The target was a translation initiation inhibitor from Pseudomonadota.

Target sequence, possibly a single domain: MTIQRIEPGARMSGAVVHGNIVYLSGQVGREGDDVQTQARTALAEVDRLLEKAGSHKSRILQATLWLADMADFPAMNPVWEAWIDPANPPARATGEARLAAPGLKFEVIVVAALND

Starting antibody Fv, numbered sequentially along each chain: VH: DVQLQESGPSLVKPSQTLSLTCSVTGDLTSVFVWSWIRKFPGNRLEYMGYVSFSGRAKYNPSLKSRISITRDTSKNQYYLDLNSVTTEDTATYYCANLGFDYWGQGTLVTVSA VL: DIVLTQSPATLSVTPGNSVSLSCRASQSVSNVLHWYQQKSHESPRLLIKYASQRESGIPSRFSGSGSGTDFTLSINSVETEDFGMYFCQQVYSFPFTFGGGTKLEIK

In silico complex, binder last:
């Protein structure tokens, strides 16, 4: 099976497809935005990359959510719940992590199946 | 289910440190962040701060130089220390989870000479 | 800090009638606003989370609405057990803040 790289850059791809599975790079929002805006920005990028890979949020298998500060969980979680396909919720894990830049509050890492 | 219970002295003298314990029992997977909240006479509620499972704490700026929230995960307890108290710190003190669906019963702390 | 203003401060009602309680935020809190009931000598009891989601075990006569800056708690057909204090809380931005409360009392 061929490995397909979507939006490859010098050090990472936006997404990588192998077999029937797509692996997205971690998606973040803009430093300085509040956590809800960062989550919306990151999830919109997930939607865009999944579409480009021939997938959809209803096909997400696993989602890992990182918060820089767990105090942001109450504000973040409604954005997530409004975004997901309620008929096909992914296997989600949420935790605390120091993110790559100090102004980042949210990161999402998605693994999905391709569309049938 | 999670049960939270506050304990500590009911009377503290001005300039002393107020120290309270929140004991947690039940399903601990739903308590990642331990909060302290107080209710003043006259029904004003104030969120004081939290400590996370990792030990990271964040405090209301109104209290930042006087407050410390810590935890002992081996005992499932977390602690409030409020330094240099005055009569204005007289309140009922509550612990709660981040979802705010579980609260302790509250403990009244009176600050007086 | 985000200021929450509750009105009215006191609301007198005859059991069986319906009431609405207001909470207004000084800036948008999206829908990240909770409502609590607190009776004398008790802890706050979460009624409504995220503006409109009724907590498990809360009677259907309680409902919430609003987003952004204007929020409403509605109680249809008030029962005698509903009298007490009601608070709103924003959990959108740290430090989390509470409204000043509305006292619901028998008319």
């Amino acid at each position: 099976m061929t490995i397909q790289r979507i939006e490859p850059g010098a050090r990472m791809s936006g997404a990588v497809v192998h077999g029937n599975i797509v692996y997205l790079s971690g998606q973040v929002g803009r430093e300085g935005d509040d956590v809800q805006t960062q989550a919306r920005t990151a999830l919109a990028e997930v939607d865009r990359l999944l579409e480009k890979a021939g997938s959809h949020k209803s096909r997400i298998l696993q989602a890992t959510l990182w918060l820089a500060d767990m105090a942001d969980f109450p504000a973040m979680n409604p954005v997530w719940e409004a975004w997901i396909d309620p008929a096909n919720p992914p296997a989600r894990a949420t935790g605390e992590a120091r993110l790559a830049a100090p102004g980042l509050k949210f990161e999402v890492i998605v693994v999905a199946a391709l569309n049938d | 289910d999670v049960q939270l219970q506050e304990s500590g002295p009911s009377l503290v003298k001005p300039s002393q440190t107020l120290s309270l314990t929140c004991s947690v029992t039940g399903d601990l997977t739903s308590v990642f962040v331990w909060s302290w909240i107080r209710k003043f006479p006259g029904n004003r509620l104030e969120y004081m701060g939290y400590v996370s499972f990792s030990g990271r704490a964040k405090y209301n700026p109104s209290l930042k130089s006087r407050i410390s929230i810590t935890r002992d995960t081996s005992k499932n307890q977390y602690y409030l220390d409020l330094n240099s108290v005055t009569t204005e710190d007289t309140a009922t003190y509550y612990c709660a989870n981040l979802g705010f669906d579980y609260w302790g019963q509250g403990t009244l702390v009176t600050v007086s000479a | 800090d985000i200021v929450l203003t509750q009105s009215p401060a006191t609301l007198s009602v005859t059991p069986g009638n319906s009431v609405s309680l207001s909470c207004r935020a000084s800036q948008s809190v999206s829908n990240v606003l909770h409502w609590y009931q607190q009776k004398s000598h008790e802890s706050p009891r979460l009624l409504i989370k995220y503006a409109s989601q009724r907590e498990s075990g809360i009677p259907s006569r309680f409902s919430g609405s609003g987003s952004g800056t204007d929020f409403t708690l509605s109680i249809n057909s008030v029962e005698t057990e509903d009298f007490g204090m009601y608070f709103c809380q924003q959990v959108y931005s740290f430090p989390f803040t509470f409204g000043g409360g509305t006292k619901l009392e028998i008319k």

Nothing was measured in the lab: all structures were computed, and each effect was judged from the predicted interface.

## Design 1

Heavy-chain K58R, in CDR-H2, came out ahead in the prediction and became the current lead. Both lysine and arginine formed a salt bridge with target Asp69. Arginine's broader charged group may have met the carboxylate more easily, though no new contact explained the gain.

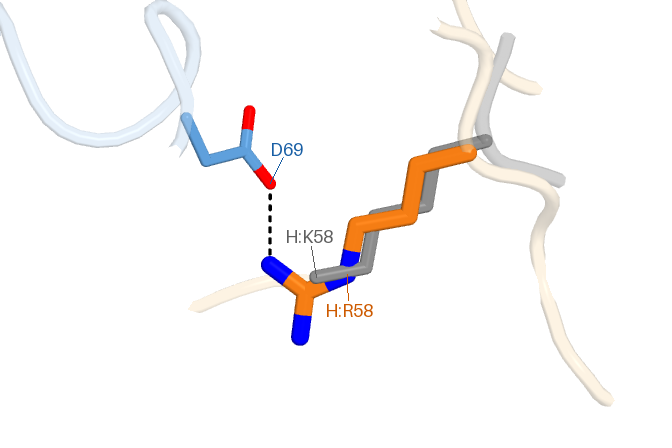
Heavy-chain K58R beside target Asp69, with the old side chain gray, the new one orange and target residues blue. The close-ups each come from a single predicted structure, whose polar contacts are dashed; the text follows the consensus of the predictions, so the two can differ.

## Design 2

Heavy-chain R56K with light-chain Y92N ranked worse than the current lead. In CDR-H2, Lys56 kept arginine's hydrogen bond to the target Ala68 backbone and added a salt bridge to Asp69. In CDR-L3, Tyr92 had hydrogen-bonded to target Asp34 and rested against Gln36, whereas the shorter asparagine only grazed the surface, making it the likelier cause.

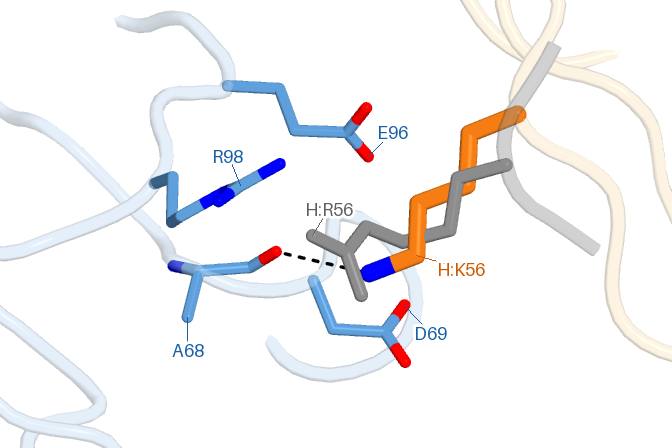
Heavy-chain R56K with target Ala68, Asp69, Glu96 and Arg98.

## Design 3

Heavy-chain F32Y with light-chain Y92A also fell behind in the prediction. Either ring at CDR-H1 position 32 lay against target Met70, but Ala92 could not bond to target Asp34. Heavy-chain Arg58 lost its salt bridge as well, so the missing tyrosine may have been only part of the cost.

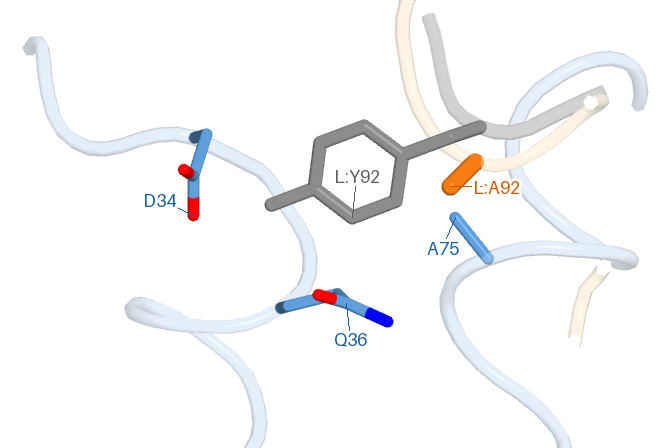
Light-chain Y92A with target Asp34, Gln36 and Ala75.

## Design 4

Heavy-chain G99E with light-chain S30N raised computed binding, and both entered the current lead. In CDR-H3, Glu99 reached target Phe73, where glycine had made no steady contact. In CDR-L1, Ser30 had only brushed target Gln36, while Asn30 hydrogen-bonded to both Asp34 and Gln36, as suits an amide that can donate and accept. Neighboring Asn31 also gained a bond to Gln36. Either substitution could have supplied the gain.

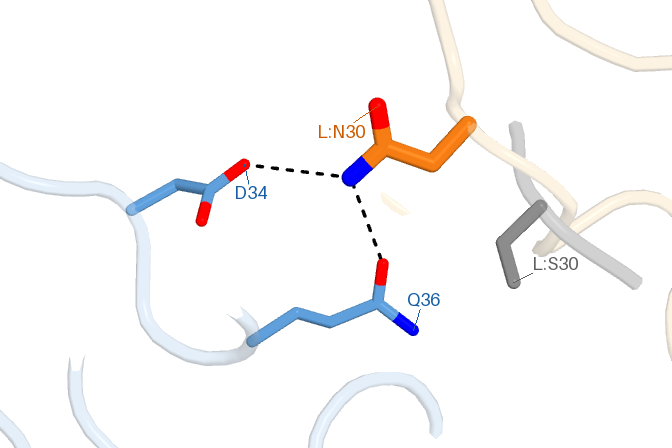
Light-chain S30N with target Asp34 and Gln36.

## Design 5

Light-chain V91G/F96L ranked far worse. These CDR-L3 residues had covered target Pro74 and Ala71, respectively, and the variant could not be placed reliably on the target. Shrinking both probably removed nonpolar support, and glycine may have loosened the loop.

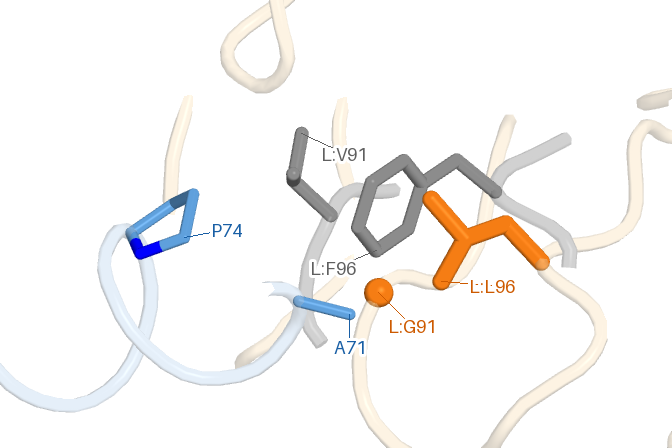
Light-chain V91G/F96L with target Ala71 and Pro74.

## Design 6

Heavy-chain L98N with light-chain V32P/Y50M was expected to hurt greatly. Leu98 in CDR-H3 had touched target Pro74, Val32 in CDR-L1 had touched Ala75, and Tyr50 in CDR-L2 had contacted Pro78 and Pro74, bonding to the latter's backbone. No dependable complex emerged, plausibly because three contacts on one nonpolar helical patch changed together.

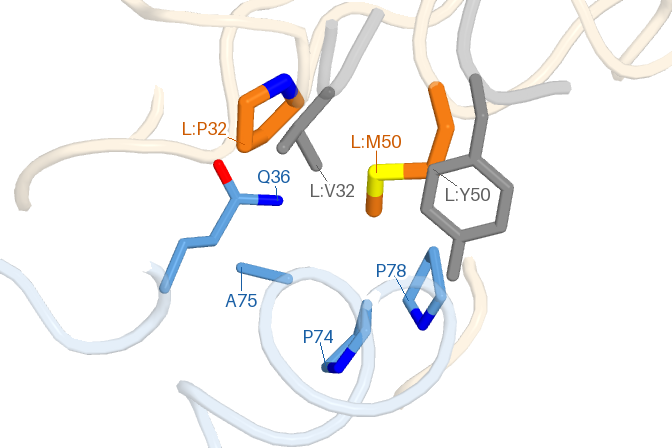
Light-chain V32P/Y50M with target Gln36, Pro74, Ala75 and Pro78.

## Design 7

Light-chain N31Y left computed binding about level and was not kept. Tyrosine preserved this CDR-L1 position's hydrogen bond to target Gln36 and leaned against Gln36 and Pro78. Heavy-chain Arg56 meanwhile lost a salt bridge to target Asp69, possibly offsetting the added contact.

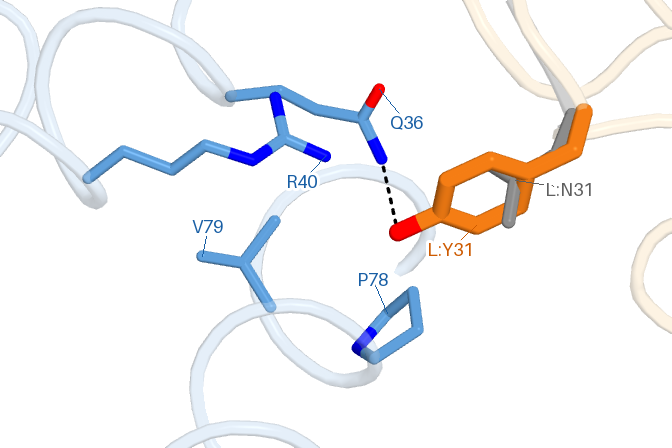
Light-chain N31Y with target Gln36, Arg40, Pro78 and Val79.

## Design 8

Light-chain N31S/V91G/F96P came out far behind in the prediction. The original residues had engaged target Gln36, Pro74 and Ala71, respectively, and the model found no convincing arrangement without them. As in design 5, glycine at 91 accompanied loss of the ring at 96, suggesting that this pair needed its bulk.

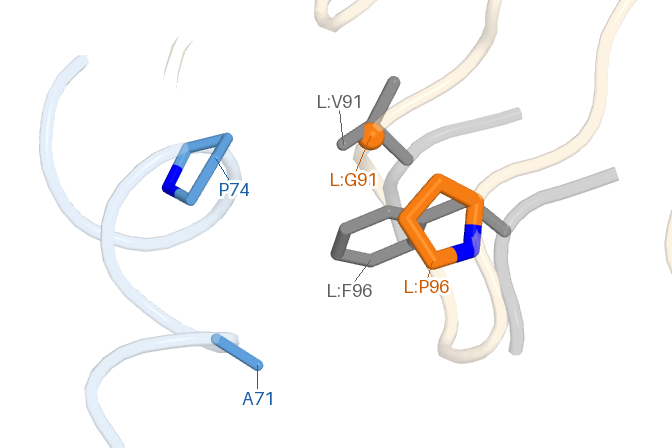
Light-chain V91G/F96P with target Ala71 and Pro74.

## Design 9

Heavy-chain R58K with light-chain N30S, both reversions, lowered computed binding. Lys58 still paired with target Asp69, although heavy-chain Arg56 no longer did. Ser30 bonded to target Gln36 but not Asp34. This fitted a benefit from asparagine's double link, but lysine, the lower-ranked residue in design 1, may have contributed.

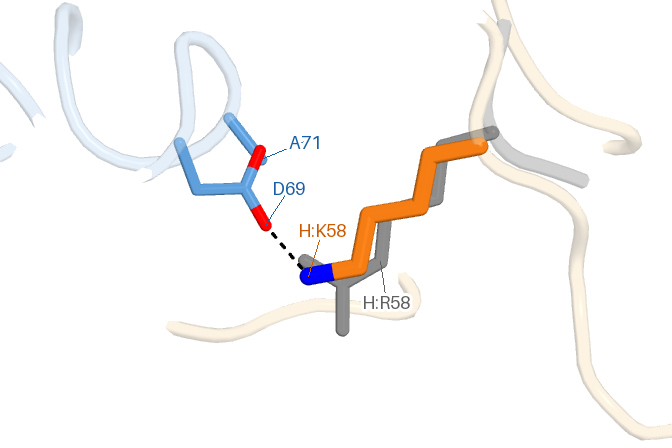
Heavy-chain R58K with target Asp69 and Ala71.

## Design 10

Heavy-chain V33S/Y50L with light-chain Y50V ranked about the same, leaving the current lead in place. Ser33 in CDR-H1 had less contact with target Met70 than valine had. Heavy-chain Leu50 in CDR-H2 and light-chain Val50 still touched target Ala71 and Pro78, respectively, but lost the tyrosines' hydrogen bonds. New bonds from heavy-chain Ser52 and Ser54 to target Glu96 may have compensated.

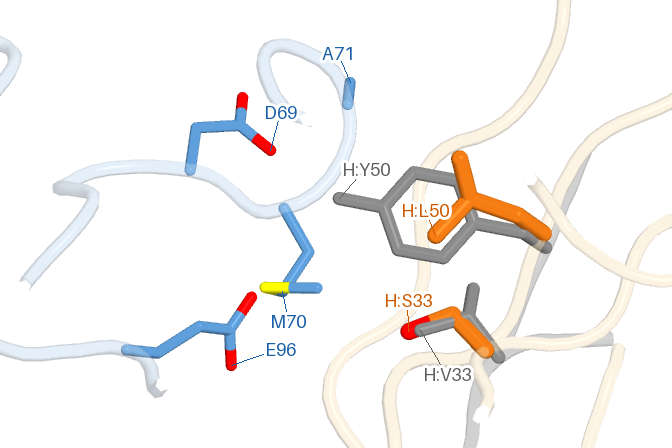
Heavy-chain V33S/Y50L with target Asp69, Met70, Ala71 and Glu96.

## Design 11

With heavy-chain V33Y and light-chain N30Q, computed binding dropped sharply. Tyr33 still met target Met70. The longer Gln30 bonded to target Asp34 and Arg40 instead of Asp34 and Gln36. Heavy-chain Tyr50 and Arg56 lost polar links to target Asp69, and Glu99 left Phe73, suggesting that the larger side chains had shifted the fit.

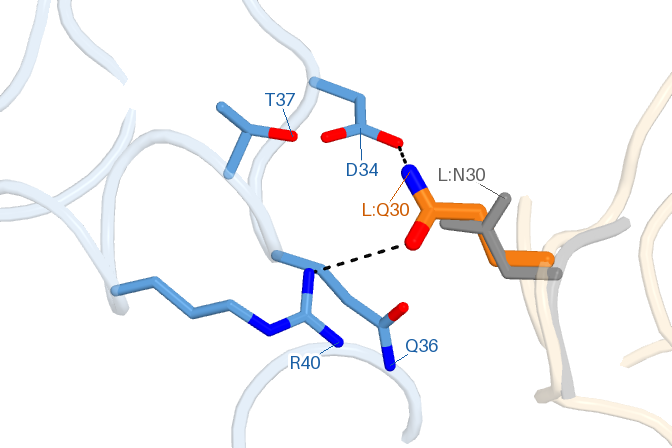
Light-chain N30Q with target Asp34, Gln36, Thr37 and Arg40.

## Design 12

Heavy-chain S52N/R56T/L98V ranked far below the current lead. Ser52 in CDR-H2 had only skimmed target Glu96, but Arg56 had formed salt bridges with Asp69 and Glu96, and Leu98 had covered Pro74. The new complex was too uncertain to interpret. Losing a positive charge and shortening a nonpolar side chain were both plausible causes.

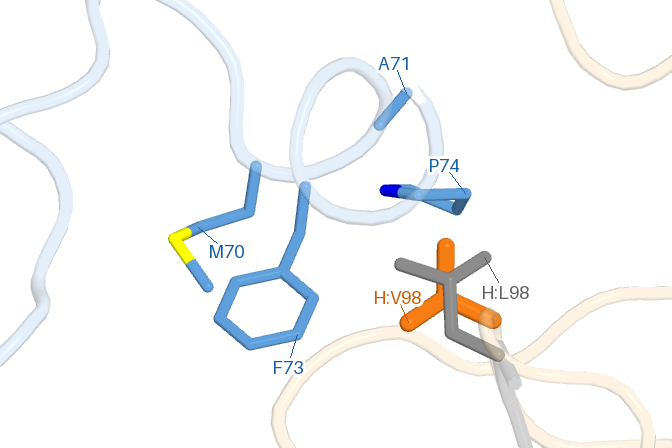
Heavy-chain L98V with target Met70, Ala71, Phe73 and Pro74.

## Design 13

Light-chain Y92R was expected to hurt and was dropped. Arginine made a salt bridge with target Asp34, replacing tyrosine's hydrogen bond and close packing. Together with the asparagine and alanine variants, this suggested that the ring's fit mattered and that charge alone could not replace it.

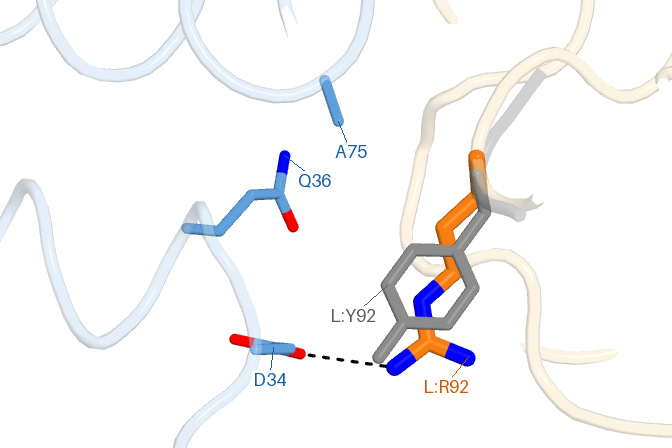
Light-chain Y92R with target Asp34, Gln36 and Ala75.

## Design 14

Heavy-chain S30N/F32P/R58K ranked better, and all three substitutions were carried forward. CDR-H1 positions 30 and 32 made no steady contact before or after, and Lys58 kept the salt bridge to target Asp69. Heavy-chain Val31 newly met target Phe73, and heavy-chain Tyr50 bonded to the Ala71 backbone. Proline may have reshaped the loop, though its effect was not isolated.

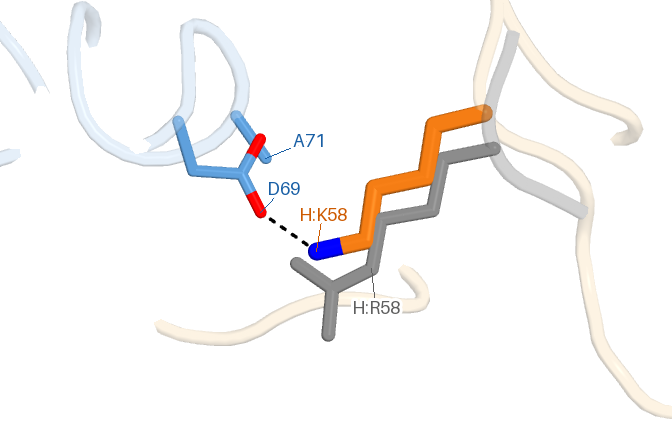
Heavy-chain R58K with target Asp69 and Ala71.

## Design 15

Heavy-chain K58I with light-chain Y50F fell far behind in the prediction, with no trustworthy placement. Isoleucine could not form a salt bridge with target Asp69, and phenylalanine lacked the hydroxyl to bond with the Pro74 backbone. Because design 10 had tolerated losing that hydroxyl, the missing charge was the stronger suspect.

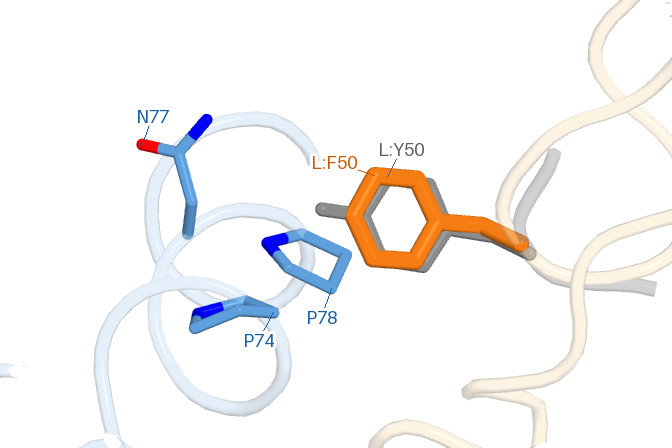
Light-chain Y50F with target Pro74, Asn77 and Pro78.

## Design 16

Heavy-chain L98I with light-chain V32T/F94L sent computed binding down. Ile98, Thr32 and CDR-L3 Leu94 kept their predecessors' contacts with target Pro74, Ala75 and Ala71, respectively. Heavy-chain Tyr50 lost its bond to the Ala71 backbone, but otherwise the contacts explained little.

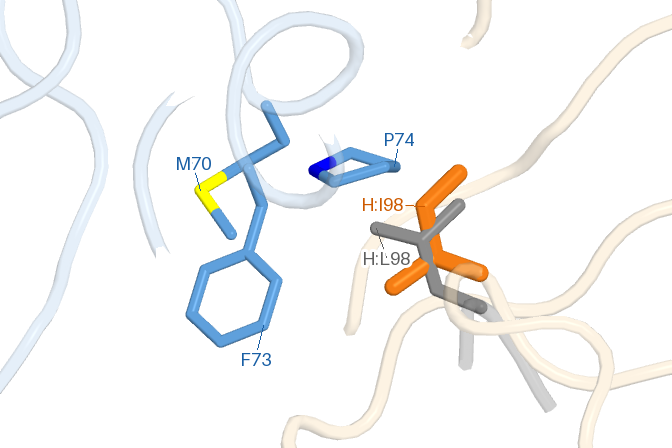
Heavy-chain L98I with target Met70, Phe73 and Pro74.

## Design 17

Heavy-chain V33L with light-chain V91L came out ahead in the prediction and became the current lead. Leu33, like valine, only grazed target Met70, and Leu91 stayed against Pro74. Heavy-chain Pro32 took over the Phe73 contact from Val31, while heavy-chain Tyr50 lost its bond to target Asp69. The leucines may have filled space better, but the contacts did not establish this.

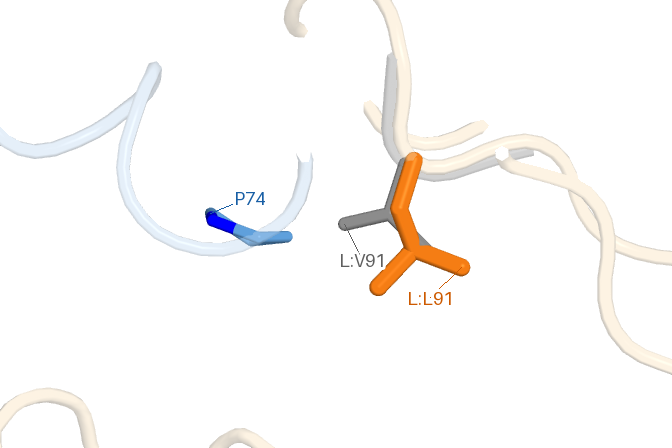
Light-chain V91L with target Pro74.

## Design 18

Heavy-chain L33T/L98E with light-chain L91M ranked worse and was set aside. Thr33 remained marginal at target Met70, and Met91 still touched Pro74. Leu98 had spanned target Phe73 and Pro74, whereas glutamate reached only Phe73. A charge on this nonpolar patch was a likely liability.

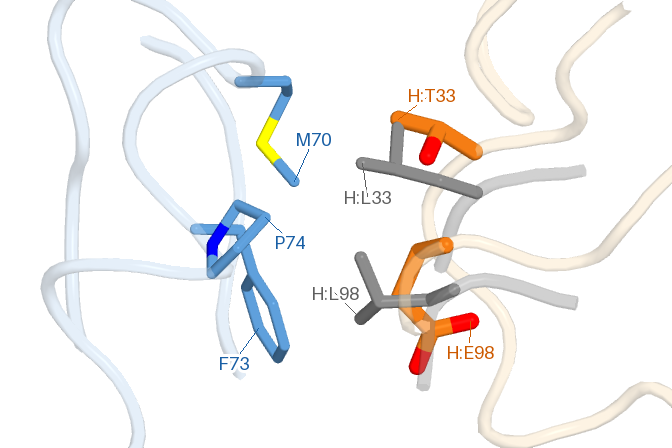
Heavy-chain L33T/L98E with target Met70, Phe73 and Pro74.

## The best design

Design 17 was the best overall, ranking far above the start with a confidently predicted interface. Its net substitutions were heavy-chain S30N/F32P/V33L/G99E and light-chain S30N/V91L.

Final sequence: VH: DVQLQESGPSLVKPSQTLSLTCSVTGDLTNVPLWSWIRKFPGNRLEYMGYVSFSGRAKYNPSLKSRISITRDTSKNQYYLDLNSVTTEDTATYYCANLEFDYWGQGTLVTVSA VL: DIVLTQSPATLSVTPGNSVSLSCRASQSVNNVLHWYQQKSHESPRLLIKYASQRESGIPSRFSGSGSGTDFTLSINSVETEDFGMYFCQQLYSFPFTFGGGTKLEIK

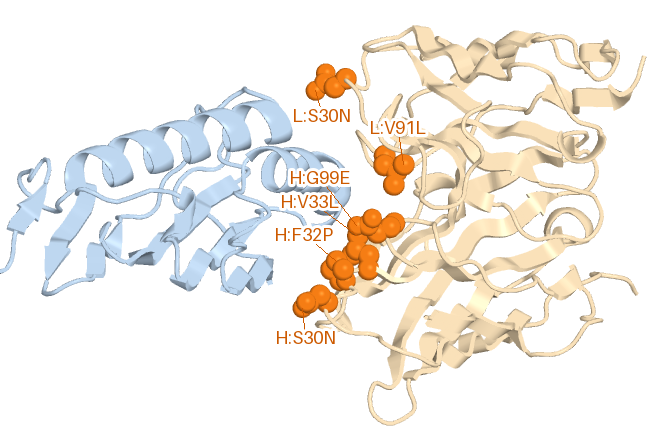
The final complex, with the target pale blue, the binder pale orange and side chains that differ from the start as orange spheres.

## What the target wants

The predictions favored nonpolar cover over target Ala71, Phe73, Pro74 and Ala75, supplied by heavy-chain Pro32 and Leu98 and light-chain Val32, Leu91, Phe94 and Phe96. Tyr50 on each chain added packing and a bond to the target backbone, though both could be replaced in one design without a net loss.

At the acidic target residues Asp69 and Glu96, the predictions favored positive side chains: lysine or arginine at heavy-chain 58, and arginine at heavy-chain 56. Target Asp34 and Gln36 were best served by neutral hydrogen-bonding partners, namely light-chain Asn30 and Tyr92, with asparagine or tyrosine at light-chain 31.

The clearest substitution to avoid was arginine for light-chain Tyr92. On evidence from combined substitutions, the predictions also disfavored small residues at that position, shrinking light-chain 91 and 96 together, replacing heavy-chain Leu98, removing either CDR-H2 positive charge, and pairing heavy-chain Tyr33 with light-chain Gln30.